# Side-chain replacements in an antibody Fv against Hcp

The target is Hcp, the tube protein of the bacterial type VI secretion system.

Target sequence: MAVDMFLQIEGIAGDSTDSKHAKWIEILSYTHSIVQSSGGAASAQGTHAGGRADFSDFSLVKRLDSSSPTLIKFVCDAKPIPTITFELCRAMGEKTCFMKYILVDSIISSYRPSGHSQGEDMVPLEELSFRFGDIKFEYTPTDPRSGGKSGPAIKSGWSTIENKPL

Starting Fv, numbered sequentially along each chain: VH: EVQLVQSGAEVKKPGESLKISCKGSGYTQTDFTIAWVRQMPGKGLEWMGMIYTYGSVTRYSPSFQGQVTISADKSITTAYLQWSSLKASDTAMYYCARMGDGFIFTFDYWGQGTLVTVSS VL: DIVMTQTPLSSPVTLGQPASISCRSSQSLDDNFIQLFISWLQQRPGQPPRLLIYKISNRYSGVPDRFSGSGAGTDFTLKISRVEAEDVGVYYCMQKNYFSLTFGGGTKVEIK

Folding the sequences together gives this model.
């Protein structure tokens, strides 16, 4: 099942023409990790320290678009961003967005444009990463055939600053 | 240090057009975020919409979508609120407000208000 | 849209006594981080609004420490520990999210 990915950064317009995501930023791929570290230092007392969830920056690949000059300025200024929304949507049927990430109190931690002289009409790709204070996840079950909802949304979240659930 | 100065009071008739302004000073950057807020006589505050100049994004309250136009001119740090055809029910005080810097994420500076009176 | 309901509508207070103003949202604000954008405004007679409290409990620069904010979920409170003559005016709670900015109906604080 094909998946469309859309990013919204408050106050920044991209080039999406999708009917539900007009002027959002179209995303080609994403990655992030959550790792539970064990209390690692073996002490003379032999105690296992409580673990901490370690979140990587949230990283995305996009095409060069109308958002790119503003994103560069935000990196240079370390501009605080209140809310970033990233949605994964079915590409067909009702085009339900089955996964949503919400990043709160973020900054752009890196912006890595790239390009090459091959391939006419190719738009350069850019890598964008966010460091965030809080992360929230919403999953909406869908029927793969119709792309419609098949159950209520399931929500979870974490504060990276306070190391606790939201 | 940051100041918002709004255009002066207006007396208009129904059907006339109007454009009021909100000029900022003391900004450290040329980009800004401005909200427009209506206060009808003796009533509370109502959000009309806001504009983000960084990404050229404008958002309207559903009650005001299609009723007004919000715009800005970054070169003179000015935001505008515009009616194509005023109604008597548009009689109100109109405030502009600027979104704060840093992680405040709310409106910390307010203009003095522009009184608009629409009567036949 | 999120509706913010303030109580009381009017709060006559003796000088030096505390005042407490409540704001209730129609939807839980904890669920989606929206609580970070809850703020309180003061509008003195004949003046524009001014910011008192942002992100539920943070006093804005220049705001006296007799003002405090608290709350979670659907219920938020502004307290004035000792009301002074200059505190007369109308107080609004305000909620901002990506889609909207909404105000409570206002609470008039006056000296009796």
């Amino acid at each position: 099942m094909a998946v469309d990915m859309f990013l919204q950064i408050e106050g920044i317009a991209g080039d999406s023409t999708d009917s539900k995501h007009a002027k959002w930023i179209e995303i080609l791929s994403y990655t992030h990790s959550i790792v539970q570290s064990s209390g690692g230092a073996a002490s003379a007392q032999g105690t296992h320290a409580g673990g901490r969830a370690d979140f990587s920056d949230f990283s995305l690949v996009k095409r060069l678009d109308s958002s790119s000059p503003t994103l560069i300025k935000f990196v240079c200024d370390a501009k605080p961003i209140p809310t970033i929304t990233f949605e994964l949507c079915r590409a067909m049927g009702e085009k339900t967005c089955f996964m949503k990430y919400i990043l709160v109190d973020s900054i752009i931690s890196s912006y890595r444009p790239s390009g090459h002289s091959q391939g006419e009409d190719m738009v350069p790709l850019e890598e964008l990463s966010f460091r965030f204070g809080d992360i929230k996840f919403e999953y909406t079950p869908t029927d793969p055939r119709s792309g419609g909802k098949s159950g209520p949304a399931i929500k979870s979240g974490w504060s990276t600053i306070e190391n606790k659930p939201l | 240090e940051v100041q918002l100065v709004q255009s002066g009071a207006e007396v208009k008739k129904p059907g006339e057009s109007l454009k009021i302004s909100c000029k900022g000073s003391g900004y450290t950057q040329t980009d800004f975020t401005i909200a427009w807020v209506r206060q009808m006589p003796g009533k509370g505050l109502e959000w009309m919409g806001m504009i983000y100049t960084y990404g050229s994004v404008t958002r309207y309250s559903p009650s005001f979508q299609g009723q007004v136009t919000i715009s800005a001119d970054k070169s003179i740090t000015t935001a505008y609120l515009q009616w194509s055809s005023l109604k008597a029910s548009d009689t109100a005080m109109y405030y502009c407000a600027r979104m704060g810097d840093g992680f405040i994420f709310t409106f910390d500076y307010w203009g003095q208000g522009t009184l608009v009176t629409v009567s036949s | 849209d999120i509706v913010m309901t303030q109580t009381p509508l009017s709060s006559p207070v003796t000088l030096g006594q505390p005042a407490s103003i409540s704001c209730r949202s129609s939807q839980s604000l904890d669920d989606n981080f929206i609580q970070l954008f809850i703020s309180w405004l003061q509008q003195r007679p004949g003046q524009p609004p001014r910011l008192l409290i942002y992100k539920i409990s943070n006093r804005y620069s220049g705001v006296p420490d007799r003002f405090s904010g608290s709350g979670a979920g659907t219920d938020f409170t502004l307290k004035i520990s000792r009301v002074e003559a200059e505190d007369v005016g109308v107080y609004y709670c305000m909620q901002k999210n990506y889609f909207s900015l909404t105000f409570g109906g206002g609470t008039k604080v006056e000296i009796k």

All structures and binding effects described here are computed predictions, not measurements.

## 1. VH Tyr54

For the mutant with aspartate in place of VH Tyr54, we'd expect binding to be far weaker than that of its parent, the starting Fv. This CDR-H2 tyrosine rests against Hcp Lys73, Phe74 and Lys79, with a backbone hydrogen bond to Hcp Thr70. The mutant cannot be placed reliably on the target. The nearby lysines might seem to welcome an acid, but burying a charge beside Hcp Phe74 may cost more than they repay.

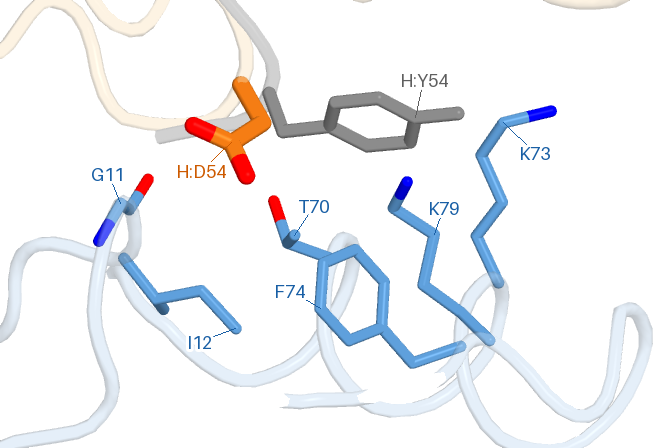
Aspartate (orange) in place of VH Tyr54 (gray), overlaid on the parent's pose near Hcp Thr70, Lys73, Phe74 and Lys79 (blue). These views use one predicted model apiece and draw its polar contacts as dashes; the description keeps to bonds found in a majority of the models.

## 2. VH Gly55 and VL Asp31

Arginine in place of VH Gly55 and glutamate in place of VL Asp31 send predicted affinity sharply down. In the parent, the glycine hydrogen-bonds to Hcp Gly11, backbone to backbone. The aspartate makes a backbone hydrogen bond to Hcp Lys136 and a salt bridge to Hcp Lys155. No dependable pose emerges for the mutant. Such a close backbone approach may leave no room for arginine, though the longer acid could also contribute.

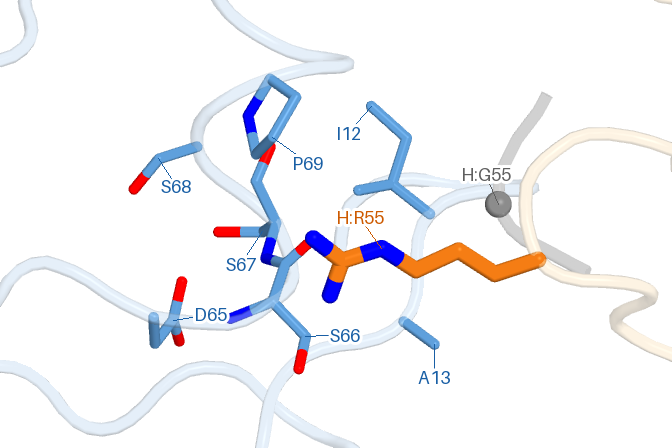
Arginine in place of VH Gly55, overlaid on the parent's pose near Hcp Ile12, Ala13 and Asp65.

## 3. VH Phe103 and VL Leu36

With arginine in place of VH Phe103 and tyrosine in place of VL Leu36, the Fv is predicted to outbind the parent. In CDR-H3, arginine keeps the phenylalanine's contacts with Hcp Pro80 and Asp105 and adds a salt bridge to that aspartate, while VL Lys55 loses its own bridge to it. In CDR-L1, the leucine touches Hcp Val104, whereas tyrosine finds no steady partner. Arginine's aliphatic stem and charged tip plausibly suit a proline beside an acid, but neither replacement is tested alone. Both pass into the new parent.

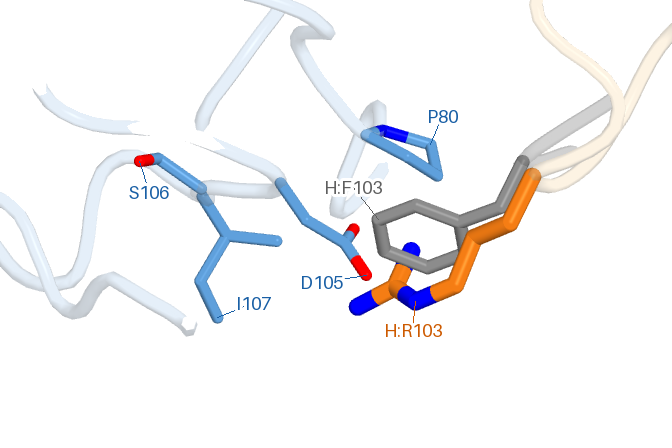
Arginine in place of VH Phe103, near Hcp Pro80 and Asp105.

## 4. VL Phe33

For tyrosine in place of VL Phe33, we'd expect binding on par with the parent's. The CDR-L1 phenylalanine lies against Hcp Ile102, Val104 and Lys136, while the more polar tyrosine only grazes Hcp Thr83 and Ile102. The contacts do not explain why the lost packing costs so little. The parent keeps phenylalanine.

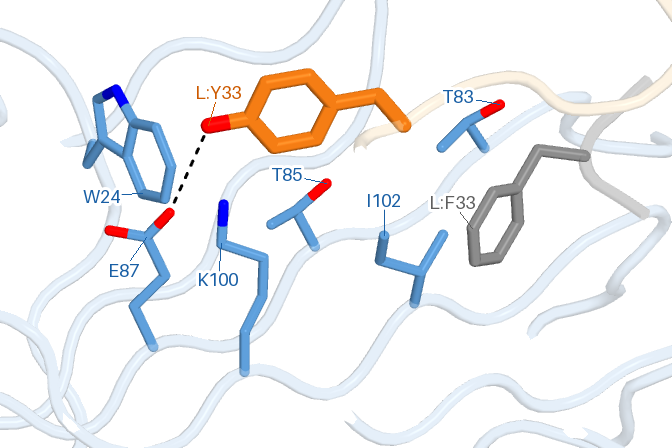
Tyrosine in place of VL Phe33 near Hcp Thr83 and Ile102, with the parent overlaid on the mutant's pose.

## 5. VH Tyr54 and VL Phe99

Alanine in place of VH Tyr54 and tyrosine in place of VL Phe99 send predicted affinity sharply up. Alanine retains the backbone hydrogen bond to Hcp Thr70 and the contact with Hcp Phe74, giving up Hcp Lys79. In CDR-L3, tyrosine still leans on Hcp Gln8 and now hydrogen-bonds to it too. Elsewhere, VH Arg103 stops packing against Hcp Asp105.

VH position 54 apparently needs no ring, which suggests that aspartate's problem there is its charge. The gain could come from either replacement, and both are carried forward.

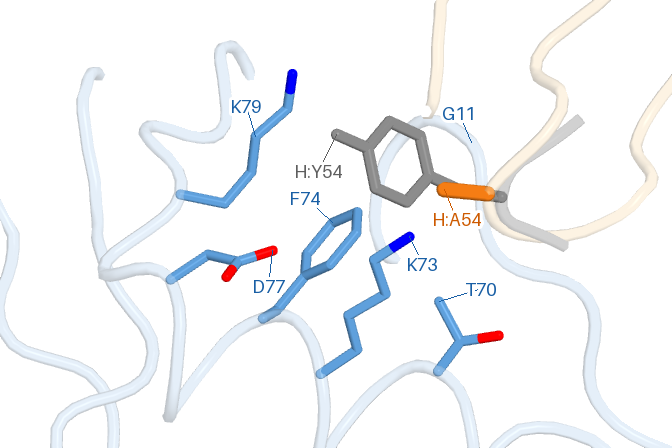
Alanine in place of VH Tyr54, near Hcp Thr70, Phe74 and Lys79.

## 6. VH Tyr52 and VL Phe33

With isoleucine in place of VH Tyr52 and tryptophan in place of VL Phe33, modelled binding falls far short of the parent's. The tyrosine covers Hcp Glu10 and Gly11 and hydrogen-bonds to the glutamate. Isoleucine, lacking a hydroxyl, touches only the glycine. VL Phe33 meets Hcp Lys100 and Glu138 in this parent, whereas tryptophan meets Hcp Ile102. VH Val57 also loses its hold on Hcp Gly11, Ile12 and Ala13. A loosened CDR-H2 may outweigh the salt bridge gained between VL Asp31 and Hcp Lys155.

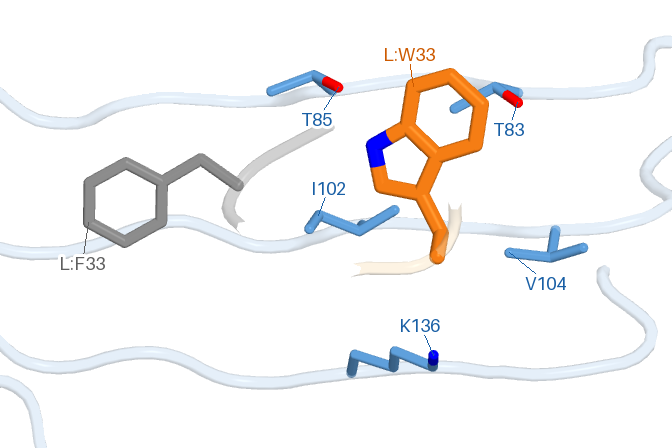
Tryptophan in place of VL Phe33 near Hcp Ile102 and Val104, with the parent overlaid on the mutant's pose.

## 7. VL Tyr98

For valine in place of VL Tyr98, we'd expect stronger binding than the parent's. Both side chains sit against Hcp Gln8 and Glu10, so the contacts leave the gain unexplained. Perhaps a compact, branched residue supplies the useful packing with less bulk in CDR-L3. This mutant becomes the parent.

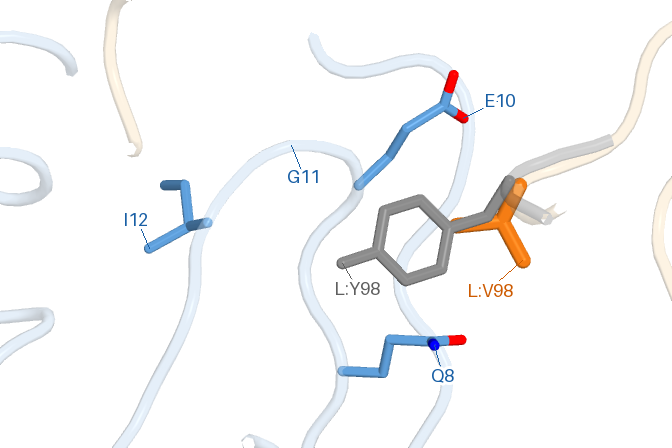
Valine in place of VL Tyr98, near Hcp Gln8 and Glu10.

## 8. VL Lys96

Glycine in place of VL Lys96 brings a steep drop in predicted affinity. The CDR-L3 lysine forms a salt bridge with Hcp Glu10, and without it the Fv's position becomes uncertain. Glycine removes the positive charge and may also make the loop more flexible.

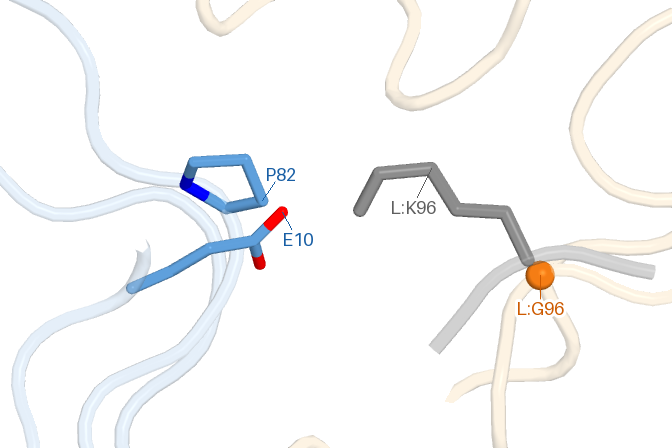
Glycine in place of VL Lys96, overlaid on the parent's pose near Hcp Glu10 and Pro82.

## 9. VL Lys96

With tyrosine in place of VL Lys96, the Fv is predicted to bind far less well than the parent. Tyrosine trades the salt bridge to Hcp Glu10 for packing and a hydrogen bond with the same residue. The pose shifts, breaking the hydrogen bonds from VH Gly55 to Hcp Gly11 and VL Tyr99 to Hcp Gln8, along with the salt bridge from VH Asp101 to Hcp Lys79. Together with the glycine mutant, this suggests that the site wants a positive charge.

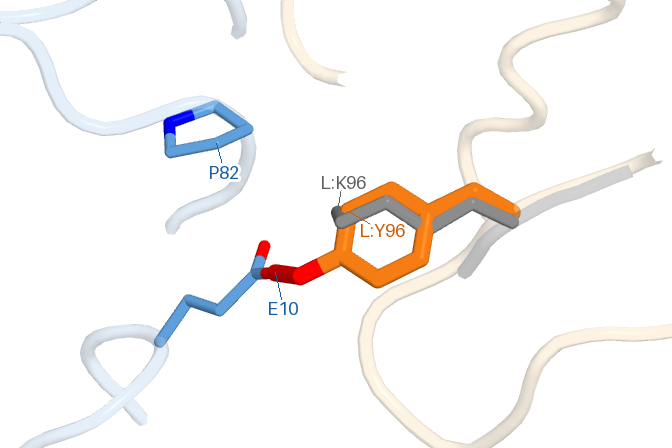
Tyrosine in place of VL Lys96, near Hcp Glu10 and Pro82.

## 10. VL Gln35 and VL Tyr99

For phenylalanine in place of VL Gln35 and threonine in place of VL Tyr99, we'd expect weaker binding than the parent's. Glutamine lies across Hcp Thr83 and Val104 and hydrogen-bonds to Hcp Lys136, which phenylalanine merely brushes. Threonine scarcely reaches Hcp Gln8, losing the tyrosine's hydrogen bond. VL Val98 picks up Hcp Thr83, but VH Gly55 loses its backbone bond and VL Phe33 leaves Hcp Lys100 and Tyr101. Either position, or both, may need a polar group with enough reach.

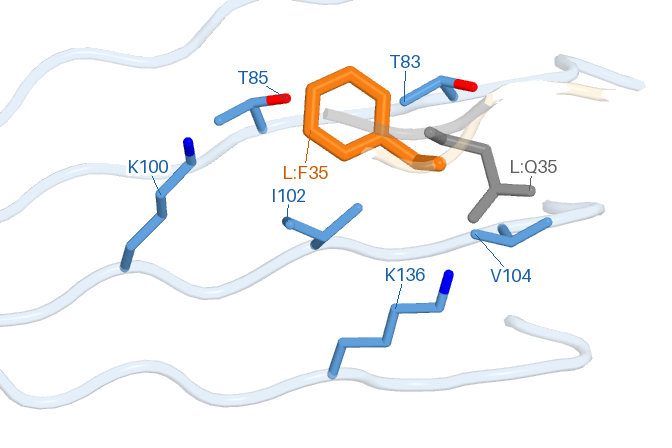
Phenylalanine in place of VL Gln35, near Hcp Thr83, Val104 and Lys136.

## 11. VH Phe105

Valine in place of VH Phe105 takes predicted affinity far down. The CDR-H3 ring nestles against Hcp Pro80, Ile81, Pro82 and Asp105, while the mutant has no convincing placement. Aromatic faces pack well on prolines, and valine, though hydrophobic, is probably too small to span this patch.

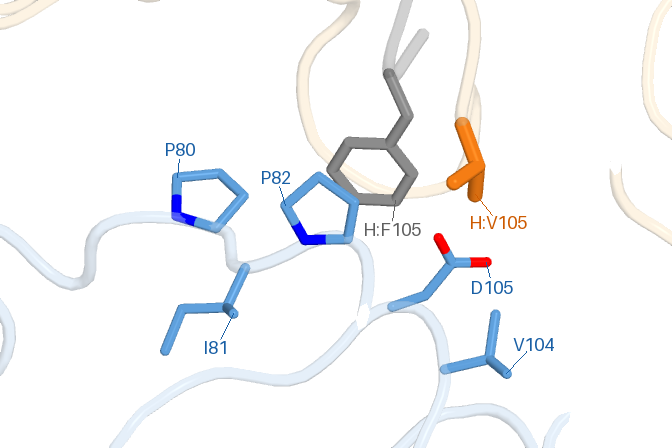
Valine in place of VH Phe105, near Hcp Pro80, Ile81 and Pro82.

## 12. VH Tyr52 and VL Phe33

With lysine in place of VH Tyr52 and proline in place of VL Phe33, computed binding trails the parent's by a wide margin. The tyrosine engages Hcp Glu10 and Gly11, and the phenylalanine now spans Hcp Lys100 to Ile102 and Lys136 to Glu138. The mutant's pose is too uncertain to interpret. Lysine could in principle pair with the glutamate, but both rings are gone, and proline may distort CDR-L1.

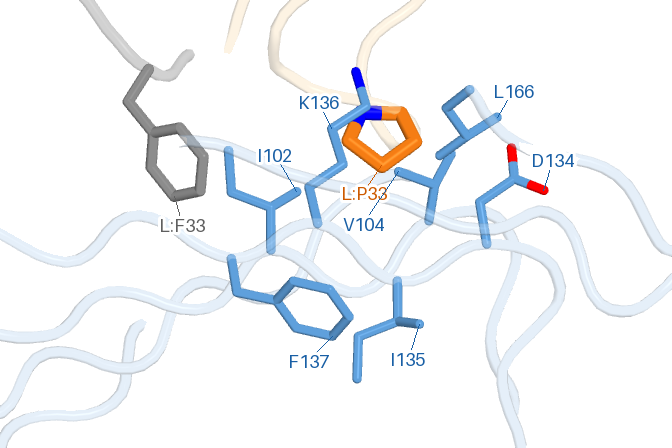
Proline in place of VL Phe33, overlaid on the parent's pose near Hcp Ile102, Lys136 and Phe137.

## 13. VL Gln35 and VL Phe37

For methionine in place of VL Gln35 and tyrosine in place of VL Phe37, we'd expect binding to be weaker than the parent's. Methionine keeps none of the glutamine's contacts. Tyrosine stays on Hcp Pro82, leaves Hcp Val104, and hydrogen-bonds to the proline's backbone and Hcp Thr83. VL Asp30, Asp31 and Tyr36 gain polar contacts with Hcp Lys136, Lys155 and Asp134, respectively, while VL Phe33 slips off Hcp Lys100, Tyr101 and Phe137. The added polar bonds, which must compete with water, apparently fail to repay these losses.

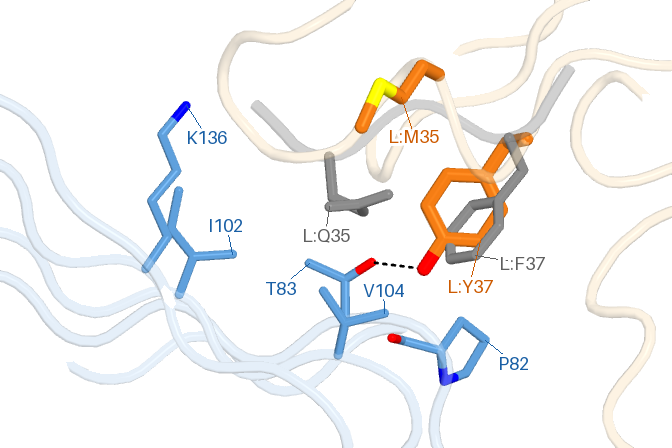
Methionine in place of VL Gln35 and tyrosine in place of VL Phe37, near Hcp Pro82, Thr83 and Val104.

## 14. VL Phe37

Tryptophan in place of VL Phe37 moves predicted affinity down. Phenylalanine touches Hcp Pro82 and Val104, but tryptophan keeps only the proline. VL Phe33 gains Hcp Val104 while losing Hcp Lys100 and Tyr101, and the salt bridge from VH Asp101 to Hcp Lys79 disappears. The larger ring seems to unsettle the surrounding fit.

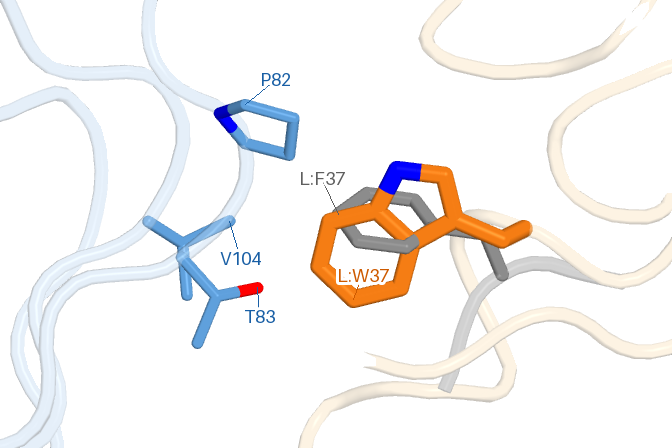
Tryptophan in place of VL Phe37, near Hcp Pro82, Thr83 and Val104.

## 15. VH Asp31 and VH Tyr52

With tyrosine in place of VH Asp31 and arginine in place of VH Tyr52, the Fv is predicted to bind far more weakly than the parent. The replacements remove the CDR-H1 acid that pairs with Hcp Lys73 and the ring that covers Hcp Glu10 and Gly11. No trustworthy pose remains. Every mutant lacking VH Tyr52 fares much worse, hinting at its importance, although each carries a second replacement.

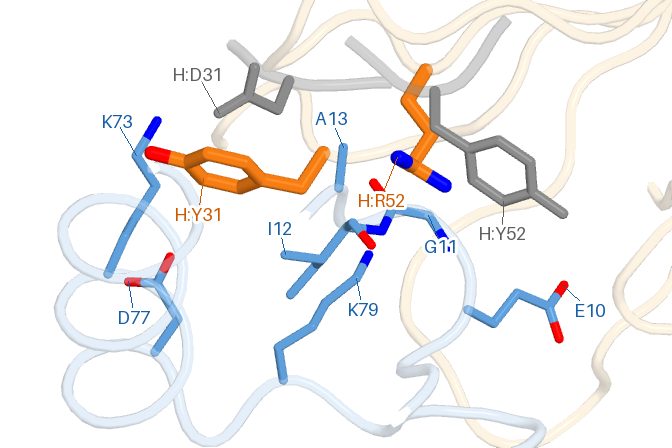
Tyrosine in place of VH Asp31 and arginine in place of VH Tyr52, overlaid on the parent's pose near Hcp Glu10, Gly11 and Lys73.

## What Hcp wants from a binder

Mutant 7 is the best overall, with predicted binding far stronger than the starting Fv's. It carries VH Ala54 and Arg103 with VL Tyr36, Val98 and Tyr99.

Its sequence: VH: EVQLVQSGAEVKKPGESLKISCKGSGYTQTDFTIAWVRQMPGKGLEWMGMIYTAGSVTRYSPSFQGQVTISADKSITTAYLQWSSLKASDTAMYYCARMGDGRIFTFDYWGQGTLVTVSS VL: DIVMTQTPLSSPVTLGQPASISCRSSQSLDDNFIQYFISWLQQRPGQPPRLLIYKISNRYSGVPDRFSGSGAGTDFTLKISRVEAEDVGVYYCMQKNVYSLTFGGGTKVEIK

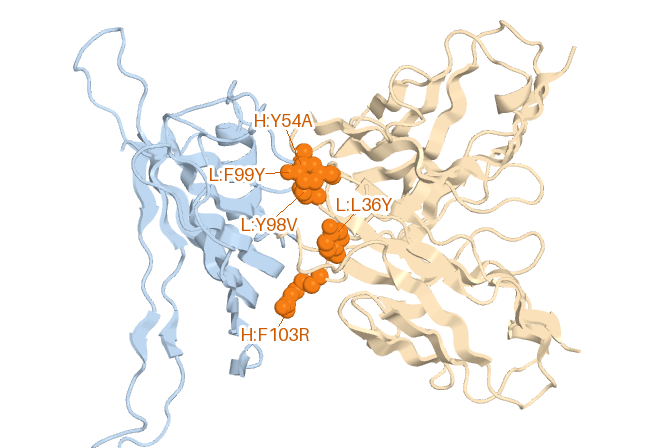
The whole final complex, with Hcp pale blue, the Fv pale orange and side chains that differ from the start as orange spheres.

Around Hcp Gln8, Glu10 and Gly11, the predictions favor a positive charge at VL 96, a compact valine at VL 98, hydrogen-bonding tyrosines at VH 52 and VL 99, and glycine at VH 55. On the patch formed by Hcp Pro80 to Pro82, Val104 and Asp105, they favor phenylalanine at VH 105 and VL 37, with arginine at VH 103. A small nonpolar residue at VH 54 suits Hcp Phe74, while VH Asp31 and Asp101 pair with nearby target lysines. VL Gln35 and a phenylalanine or tyrosine at VL 33 complete the interface. Several of these preferences rest on paired replacements and are therefore less certain.

The predictions most clearly disfavor removing the charge at VL 96, shrinking VH Phe105 and placing aspartate at VH 54. Enlarging VL Phe37 carries a smaller cost, and extra hydrogen bonds offer no assurance of a gain when existing packing is lost.